Reading an antibody interface with ArdR

An arginine on a surface loop marks this site on ArdR, an antirestriction protein from Pseudomonadota. Around it lie tyrosines and glutamates, and further along is a helix bearing leucines. The binder is an antibody Fv. Every structure and change in binding described here is a computer prediction, not a laboratory observation.

Target sequence: MTQLIEALRATATRWRAGNQEHPGGVVLVWEGEVYGWKNELRDPESERPGTYAVDKAGVVFKAEGGDNYNGAKAWVAVDPDGR

Starting design: VH: EVQLQQSGPELVQPGASVKISCKTSGYPFIILYIHWVKQSHGKSLEWIGGINSYNGKTSYKQSFKDKATLTVDKSSSTAYMELNSLTSEDSAVYYCATGSSSYWGQGTLVTVSA VL: DILLTQSPAILSVSPGERVSFSCRASQSVRRFLHWFQQRINGSPRLLIEYASVLHSGIPSRFSGSGSGTDFTLTINSVESEDIADYYCQQFLFYPYTFGSGTKLEIK

Predicted complex (target, then binder):
Amino acid sequence: MTQLIEALRATATRWRAGNQEHPGGVVLVWEGEVYGWKNELRDPESERPGTYAVDKAGVVFKAEGGDNYNGAKAWVAVDPDGR
Amino acid sequence: EVQLQQSGPELVQPGASVKISCKTSGYPFIILYIHWVKQSHGKSLEWIGGINSYNGKTSYKQSFKDKATLTVDKSSSTAYMELNSLTSEDSAVYYCATGSSSYWGQGTLVTVSA
Amino acid sequence: DILLTQSPAILSVSPGERVSFSCRASQSVRRFLHWFQQRINGSPRLLIEYASVLHSGIPSRFSGSGSGTDFTLTINSVESEDIADYYCQQFLFYPYTFGSGTKLEIK
Repeated sequence: MTQLIEALRATATRWRAGNQEHPGGVVLVWEGEVYGWKNELRDPESERPGTYAVDKAGVVFKAEGGDNYNGAKAWVAVDPDGR
Repeated sequence: EVQLQQSGPELVQPGASVKISCKTSGYPFIILYIHWVKQSHGKSLEWIGGINSYNGKTSYKQSFKDKATLTVDKSSSTAYMELNSLTSEDSAVYYCATGSSSYWGQGTLVTVSA
Repeated sequence: DILLTQSPAILSVSPGERVSFSCRASQSVRRFLHWFQQRINGSPRLLIEYASVLHSGIPSRFSGSGSGTDFTLTINSVESEDIADYYCQQFLFYPYTFGSGTKLEIK
């Protein structure tokens, strides 16, 4: 989990360095690759369960609940030690 | 730059098995999903399955569940697909790709000769 | 499994013409559809991501539109290098599926 979170943070940081017109917010990652950005953590139903979001501070969130057809139910912070 | 380098072409007899490799570089392997795709000559692309490089969890198209086995080796940043019990219907080019399909391997030609 | 129907099977156009490729899904895939180009002897090349986002490094003459079940890839002025097969792919539900392809020919 810690190694995965560190890799997600590094990926998001690299994306932000090349996309400085999108400050703050969250970087969206699906199956290991950045596909988007939102100005704030919102609208989990727009994303599939298992999507990651990484904020400017490096906090990682995971879209949980729901299904691929209807989208996720919530963004849940990922605990670096196990969640 | 991200690269997916596949192993070279295979010429094999019916009933044999092959193991195709897909080595990644230029991207954190641990966060990737690696997907495998079959393309028979002159035909469309067919998704075989995918594997989560972090935990090794697999998903397969039902028709490939007994044909293909996907694995990863994190230490070498390499994904593998083993095809068993080969028949002429398995002759195709096989690709690996990242989960977003932004990056594709060069393809591995498998020819199953009678 | 979600069926993707591409039409027509073959498009034959002159250089500089505008061309559109159709992809229809048997059920909604929302925006989770990619378009690929495959030249003879080449690997698939991602053109359009998430129905409408131009992939990095792809010429701006390519564009994508649609959501749900009906999707369109457009080349606004065809060039000879665009001779290829074009595929759509849905990636919302496993198994991921591809359309049967549309072959672009240049007169």

Binder residues carry the label VH or VL and are numbered sequentially along each chain, without an antibody numbering scheme. Unlabelled residues belong to the target. At the start, VH meets the helix around Leu4 and the stretch from Glu31 to Glu33, while VL lies mainly against Arg48, Asn68 and Tyr69. Each variant is compared with the template, the best design up to that point.

Q: VL Arg30, in CDR-L1, hydrogen-bonds to the backbone of Glu45 and Ser46. What is the predicted binding outcome of VL R30K?

A: An improvement. The lysine reaches a different loop, lying against Tyr69 and hydrogen-bonding to its backbone. VL Leu92 also gains contact with Tyr69, while VL Arg31 loses its bond to the Ser46 backbone and VL Phe93 leaves Asn68. The charge is unchanged, so the benefit probably comes from a slimmer side chain fitting beside Tyr69. VL R30K joins the template.

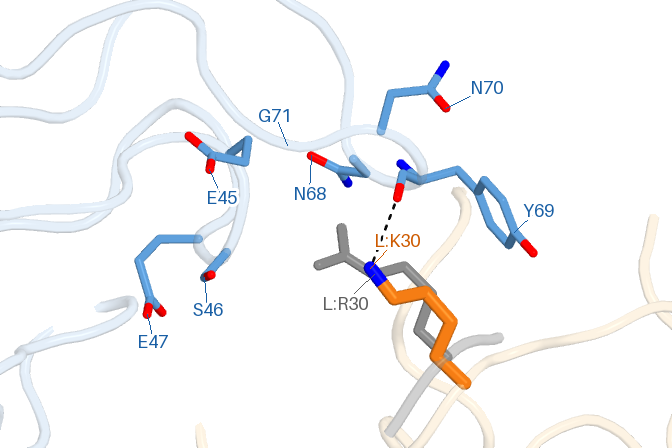
VL R30K near Glu45, Ser46 and Tyr69, with the old side chain in gray, the new one in orange and target residues in blue. Here and below, any dashes link polar atoms that lie close in one sampled model; the text follows the consensus of the predictions, so the two can differ.

Q: VL Phe93, in CDR-L3, rests against Tyr69. Quick check on VL F93L: is the prediction a gain, a loss or a wash?

A: A wash, so the template stands. Leucine keeps the Tyr69 contact, although VL Lys30 no longer lies against that residue. An aliphatic side chain seems to serve here about as well as a ring.

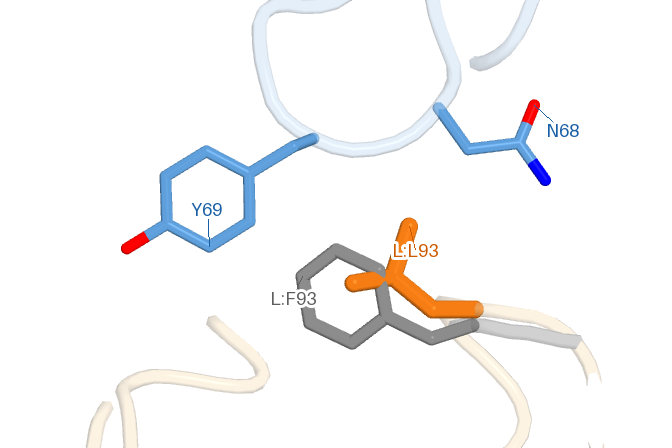
VL F93L beside Asn68 and Tyr69.

Q: VH Ile30, in CDR-H1, sits against Gln3 on the helix. Would VH I30N be a predicted gain or loss for binding?

A: A large loss, and the replacement is dropped. Asparagine forms a hydrogen bond to the Gln3 backbone but gives up the close packing. A polar group must shed water to make such a bond, which may be a poor trade for a snug nonpolar contact.

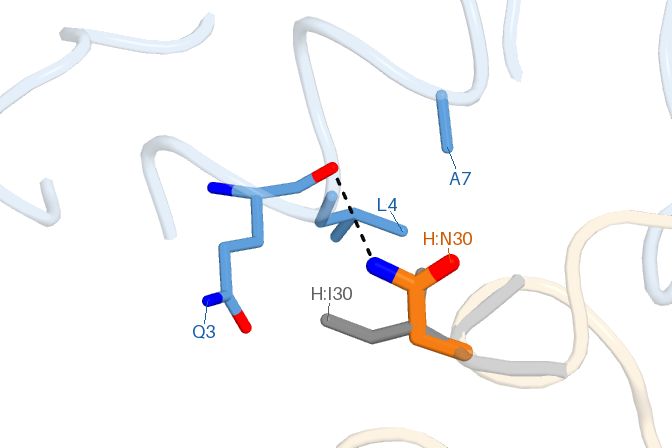
VH I30N beside Gln3, Leu4 and Ala7.

Q: The template still has VH Ile30 against Gln3. What is the computed net effect of VH I30R?

A: A large net loss, so isoleucine stays. Arginine finds no stable partner, and the binder shifts on the target. VH Ile31 loses Leu4 and Ala7, and VH Tyr27 loses its bond to the Gly32 backbone. The compact isoleucine may help seat the whole loop against the helix.

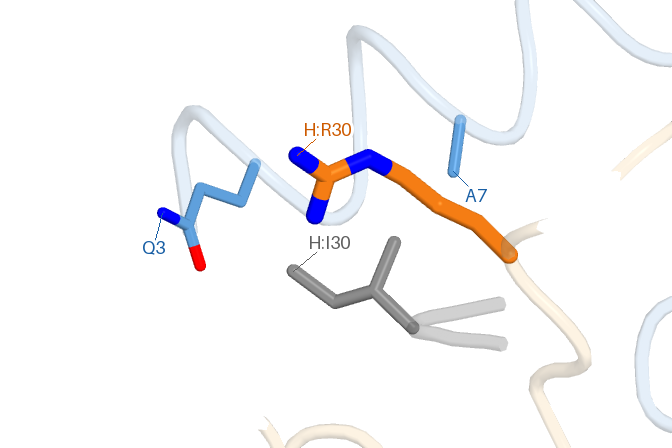
VH I30R near Gln3 and Ala7, with the old binder overlaid on the new pose.

Q: VH Ile30 touches Gln3, and VL Phe93 touches Tyr69. Does VH I30G + VL F93Y push the predicted affinity up or down?

A: Down, by a wide margin, and neither is kept. VL Tyr93 still meets Tyr69, but glycine makes no lasting contact, and VH Ile31 comes away from Leu4, Ala7 and Leu8. New contacts from VH Phe29 to Ala10, VH Leu32 to Gly32 and VH Tyr54 to Gln3 do not compensate. The other results at VH position 30 make glycine the likelier cause, though this pair cannot establish that.

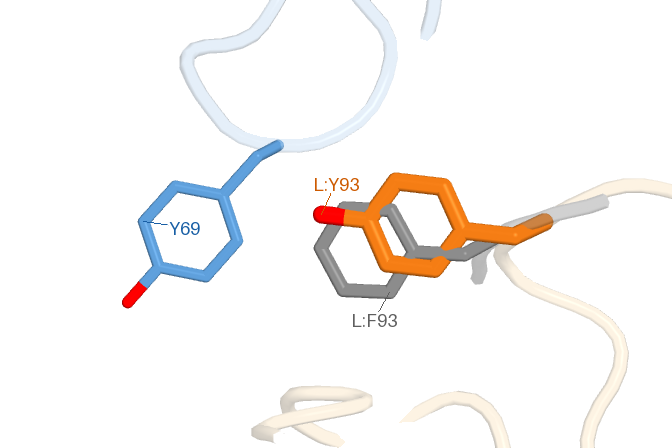
The VL F93Y replacement of this pair, beside Tyr69.

Q: VH Tyr103, in CDR-H3, only grazes Glu33. Imagine a binder differing from the template by VH Y103F alone. How would its modelled affinity compare?

A: Roughly unchanged, and the template stays. Phenylalanine is just as peripheral, while the backbone of VH Gly99 picks up a hydrogen bond to Glu33. The tyrosine hydroxyl appears to contribute little.

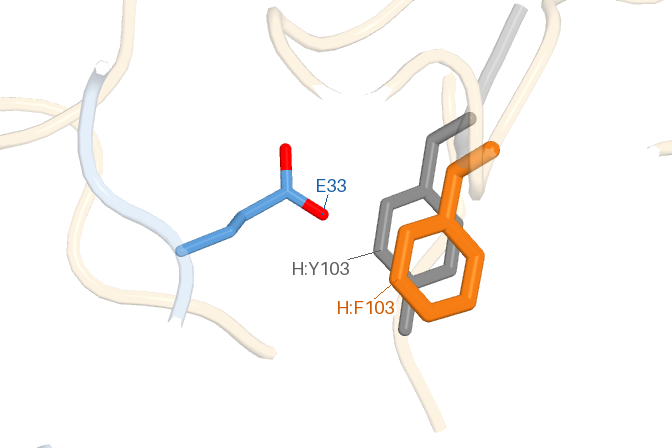
VH Y103F near Glu33.

Q: VH Tyr54, in CDR-H2, lies against Met1 and Leu4 and hydrogen-bonds to the Met1 backbone. VL Tyr96, in CDR-L3, hydrogen-bonds to Glu31. What is the predicted outcome of VH Y54M + VL Y96M?

A: A large reduction, so both tyrosines remain. VH Met54 keeps only Leu4, and VL Met96 has no consistent target contact. VL Tyr94 also loses its bond to Glu31, and VH Ile31 loses Leu8. Methionine cannot replace a hydroxyl as a hydrogen-bond donor, a plausible cost at either position, but their shares cannot be separated.

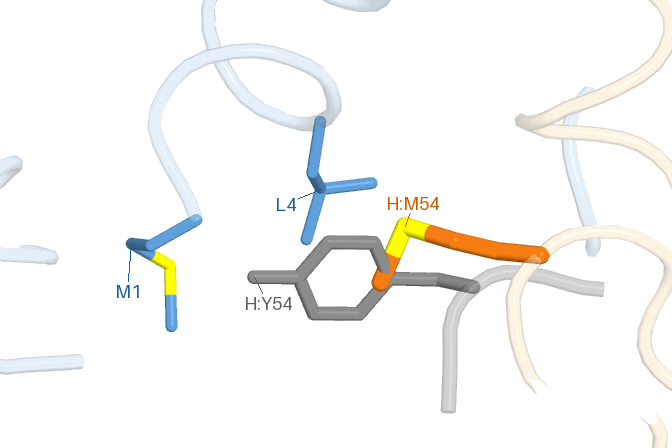
The VH Y54M replacement of this pair, beside Met1 and Leu4.

Q: VH Gly99, in CDR-H3, just brushes Glu31 and Glu33. VL Leu92, in CDR-L3, contacts Arg48, Asn68 and Tyr69, and its backbone hydrogen-bonds to Asn68. Is VH G99R + VL L92Y a computed gain, loss or wash?

A: A loss, and the pair is set aside. The arginine lies against Glu33 without forming a salt bridge. The tyrosine adds hydrogen bonds with Arg48 and Asn68 but leaves Tyr69, and nearby VL residues gain contacts with Tyr35, Ser46 and Asn68. Meanwhile VH Ile31 loses Leu4, Thr11 and its backbone bond to Gly32. The added bulk, from either replacement or both, may pull VH away from the helix.

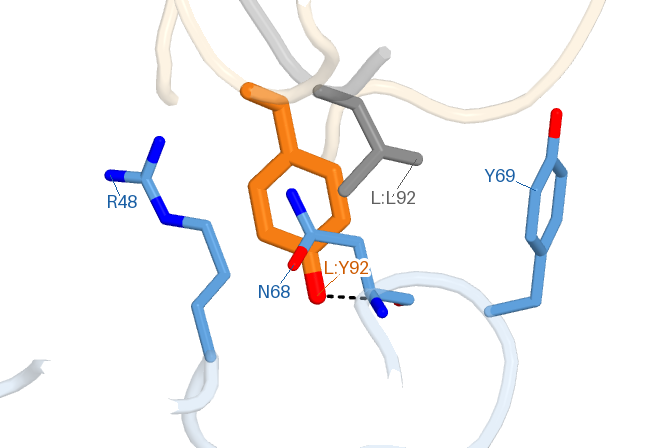
The VL L92Y replacement of this pair, among Arg48, Asn68 and Tyr69.

Q: VH Ser101, in CDR-H3, makes only glancing contact with Glu33, and VL Phe32, in CDR-L1, lies against Arg48. Would VH S101G + VL F32Y be a predicted gain or loss?

A: A gain, and both enter the template. The tyrosine keeps the Arg48 contact, the glycine has no regular partner, and VH Ser100 loses its packing against Glu33 while remaining hydrogen-bonded to it. These contacts do not explain the gain. Glycine might ease the loop's shape, or tyrosine might better suit the polar surroundings of Arg48, but neither is tested alone.

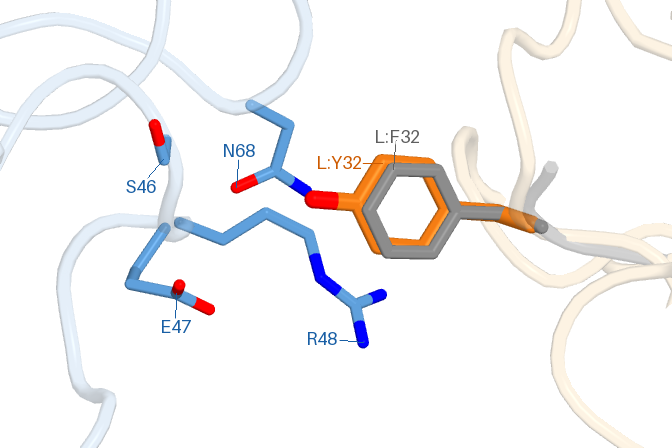
The VL F32Y replacement of this pair, near Ser46, Glu47, Arg48 and Asn68.

Q: VH Tyr33, in CDR-H1, rests against Glu31. What net effect on binding is predicted for VH Y33L?

A: No net effect, so the template is unchanged. Leucine touches Glu31 too, which suggests that this contact does not need an aromatic ring.

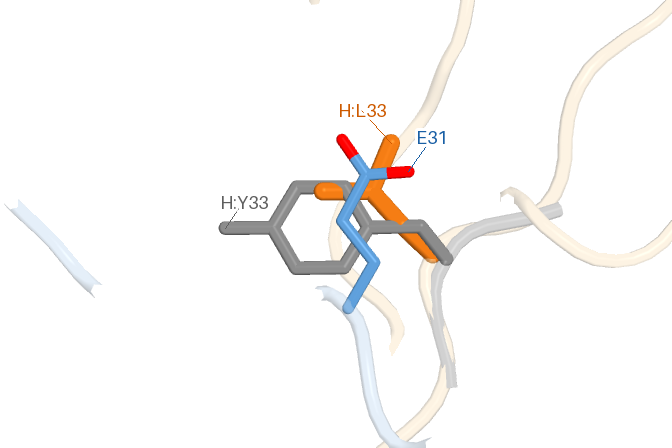
VH Y33L beside Glu31.

Q: VH Ser100, in CDR-H3, hydrogen-bonds to Glu33 through both its backbone and its side chain. Does VH S100I move the modelled affinity up or down?

A: Neither, it seems, and serine stays. Isoleucine keeps the backbone bond and substitutes packing for the hydroxyl bond. VH Tyr33 also gains a backbone hydrogen bond with Glu31. The serine hydroxyl looks replaceable when the backbone bond survives.

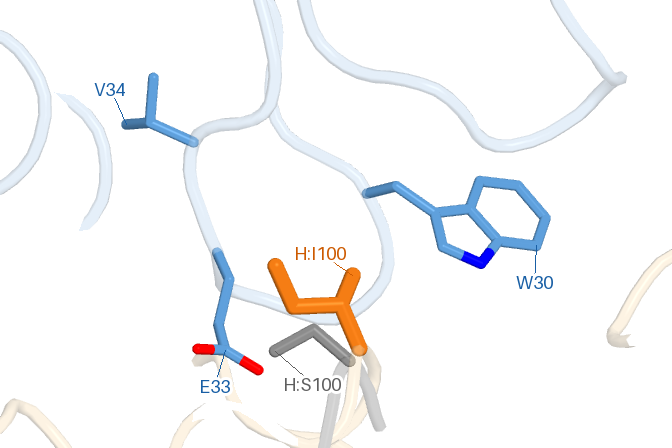
VH S100I near Trp30, Glu33 and Val34.

Q: Starting again from VH Ser100 and its hydrogen bonds to Glu33, imagine a binder differing only by VH S100W. How would its predicted affinity compare?

A: Lower than the template's, so it is not adopted. Tryptophan touches Glu33, but the backbone bond is lost along with the hydroxyl bond. Unlike isoleucine, the broad ring may be too large to let the backbone sit properly against the glutamate.

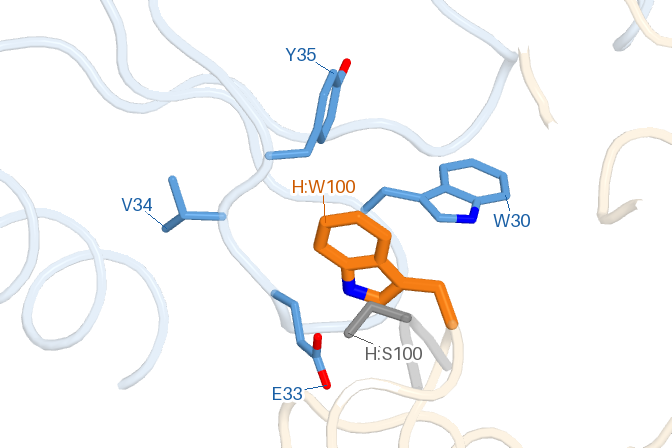
VH S100W near Trp30, Glu33, Val34 and Tyr35.

Q: VL Ser28, in CDR-L1, touches Tyr69 and hydrogen-bonds to it. What is the computed binding outcome of VL S28N?

A: No meaningful shift, and the template holds. Asparagine makes the same kinds of contact, while VH Tyr27, elsewhere in the interface, loses its packing against Gly32. Either small polar residue seems adequate beside Tyr69.

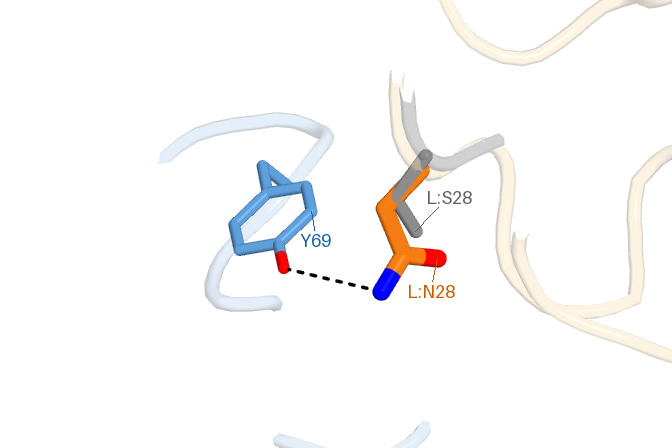
VL S28N beside Tyr69.

Q: The template still has VH Tyr33 against Glu31. Is VH Y33V a predicted gain, loss or wash?

A: A gain, and valine goes into the template. It touches Glu31 just as tyrosine and leucine do, so the contacts alone do not account for the difference. Because leucine gives no benefit, simply removing the ring is unlikely to be the reason. Valine's shorter, beta-branched shape may fit better or steady the local backbone.

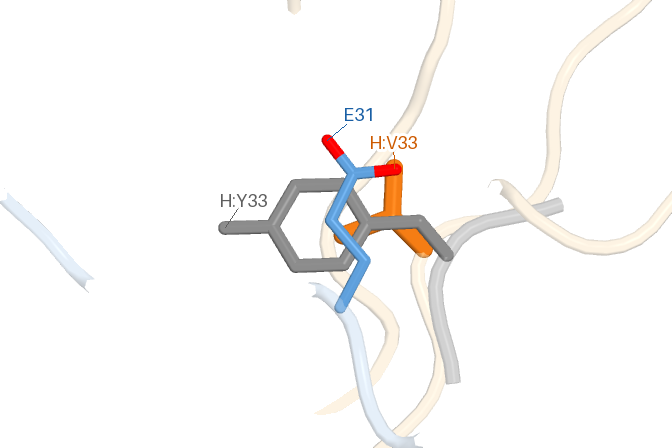
VH Y33V beside Glu31.

Q: VL Tyr50, in CDR-L2, lies against Tyr35. Would VL Y50F be a gain or a loss in the model?

A: Neither one, so tyrosine is retained. Phenylalanine preserves the Tyr35 contact, although VH Ser102 loses its hydrogen bond to Glu33. The ring appears to supply what matters at this position.

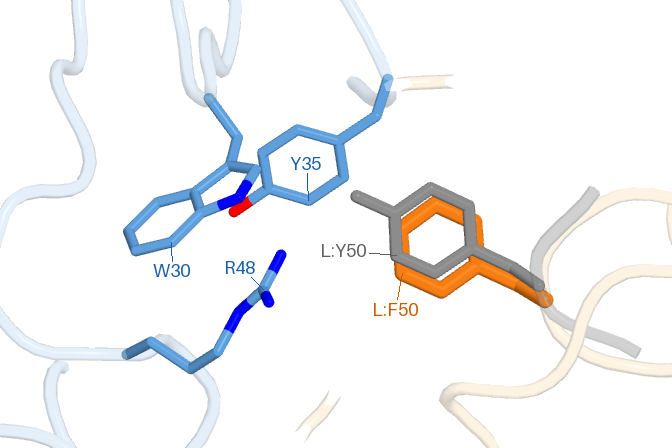
VL Y50F among Trp30, Tyr35 and Arg48.

Q: VH Leu32, in CDR-H1, sits against Gly32. What is the predicted net effect of VH L32E?

A: A net loss, and leucine stays. The new carboxylate lands close to Glu33, and VH Ser100 loses its backbone bond to that residue, though it gains packing against it. Repulsion between like charges is the likely cause, perhaps together with the loss of a nonpolar contact.

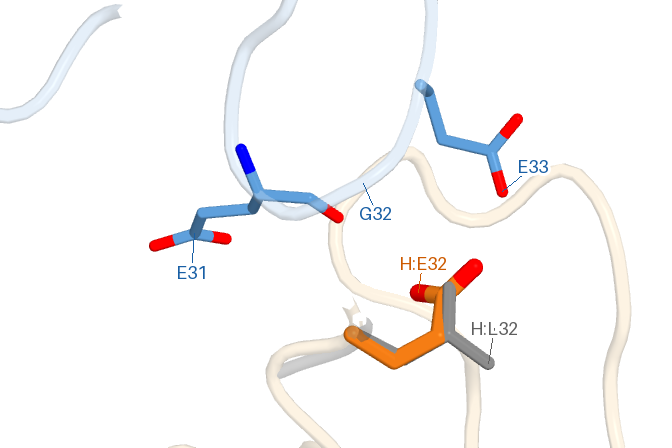
VH L32E near Glu31, Gly32 and Glu33.

The best design overall carries VL R30K + VH S101G + VL F32Y + VH Y33V. It is predicted to bind far better than the starting design, and its interface is modelled with confidence.

Final design: VH: EVQLQQSGPELVQPGASVKISCKTSGYPFIILVIHWVKQSHGKSLEWIGGINSYNGKTSYKQSFKDKATLTVDKSSSTAYMELNSLTSEDSAVYYCATGSGSYWGQGTLVTVSA VL: DILLTQSPAILSVSPGERVSFSCRASQSVKRYLHWFQQRINGSPRLLIEYASVLHSGIPSRFSGSGSGTDFTLTINSVESEDIADYYCQQFLFYPYTFGSGTKLEIK

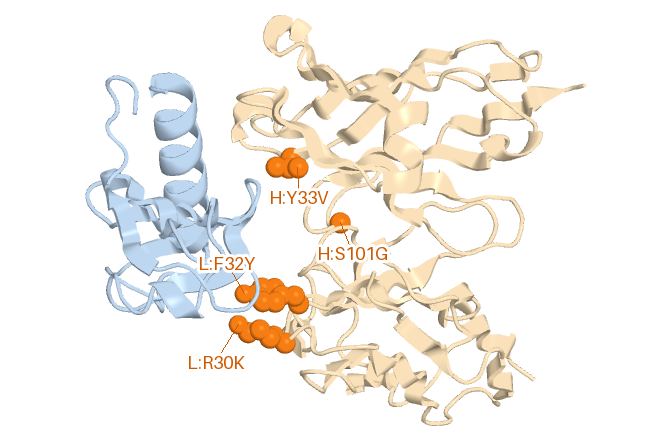
The final complex, with the target in pale blue, the binder in pale orange and side chains that differ from the start as orange spheres.

At the helix, the predictions favor compact nonpolar side chains: VH Ile30 against Gln3, and VH Ile31 across Leu4, Ala7, Leu8 and Thr11. VH Tyr54 adds a ring against Met1 and Leu4 and a hydrogen bond to the Met1 backbone.

Around Glu31 and Glu33, they favor uncharged hydrogen-bond donors, namely VH His35, Thr98, Ser100 and Ser102, with a small branched residue at VH position 33. VH Tyr27, Ile31 and Leu32 hold the intervening Gly32. VL Tyr94 and Tyr96 bond to Glu31 in earlier models but not in the final one, so their role is less certain.

On the VL side, the favored arrangement surrounds Arg48 with VL Tyr32, Phe91 and Leu92, pairs VL Arg31 with Glu47, and sets an aromatic ring at VL position 50 against Tyr35. Tyr69 is best served by lysine at VL position 30, with a small polar residue at VL position 28 and a nonpolar one at VL position 93.

The predictions disfavor a polar or charged replacement for VH Ile30, a very bulky side chain at VH position 100, and negative charge near Glu33. They also argue against new contacts that come at the expense of VH Ile31's hold on the helix.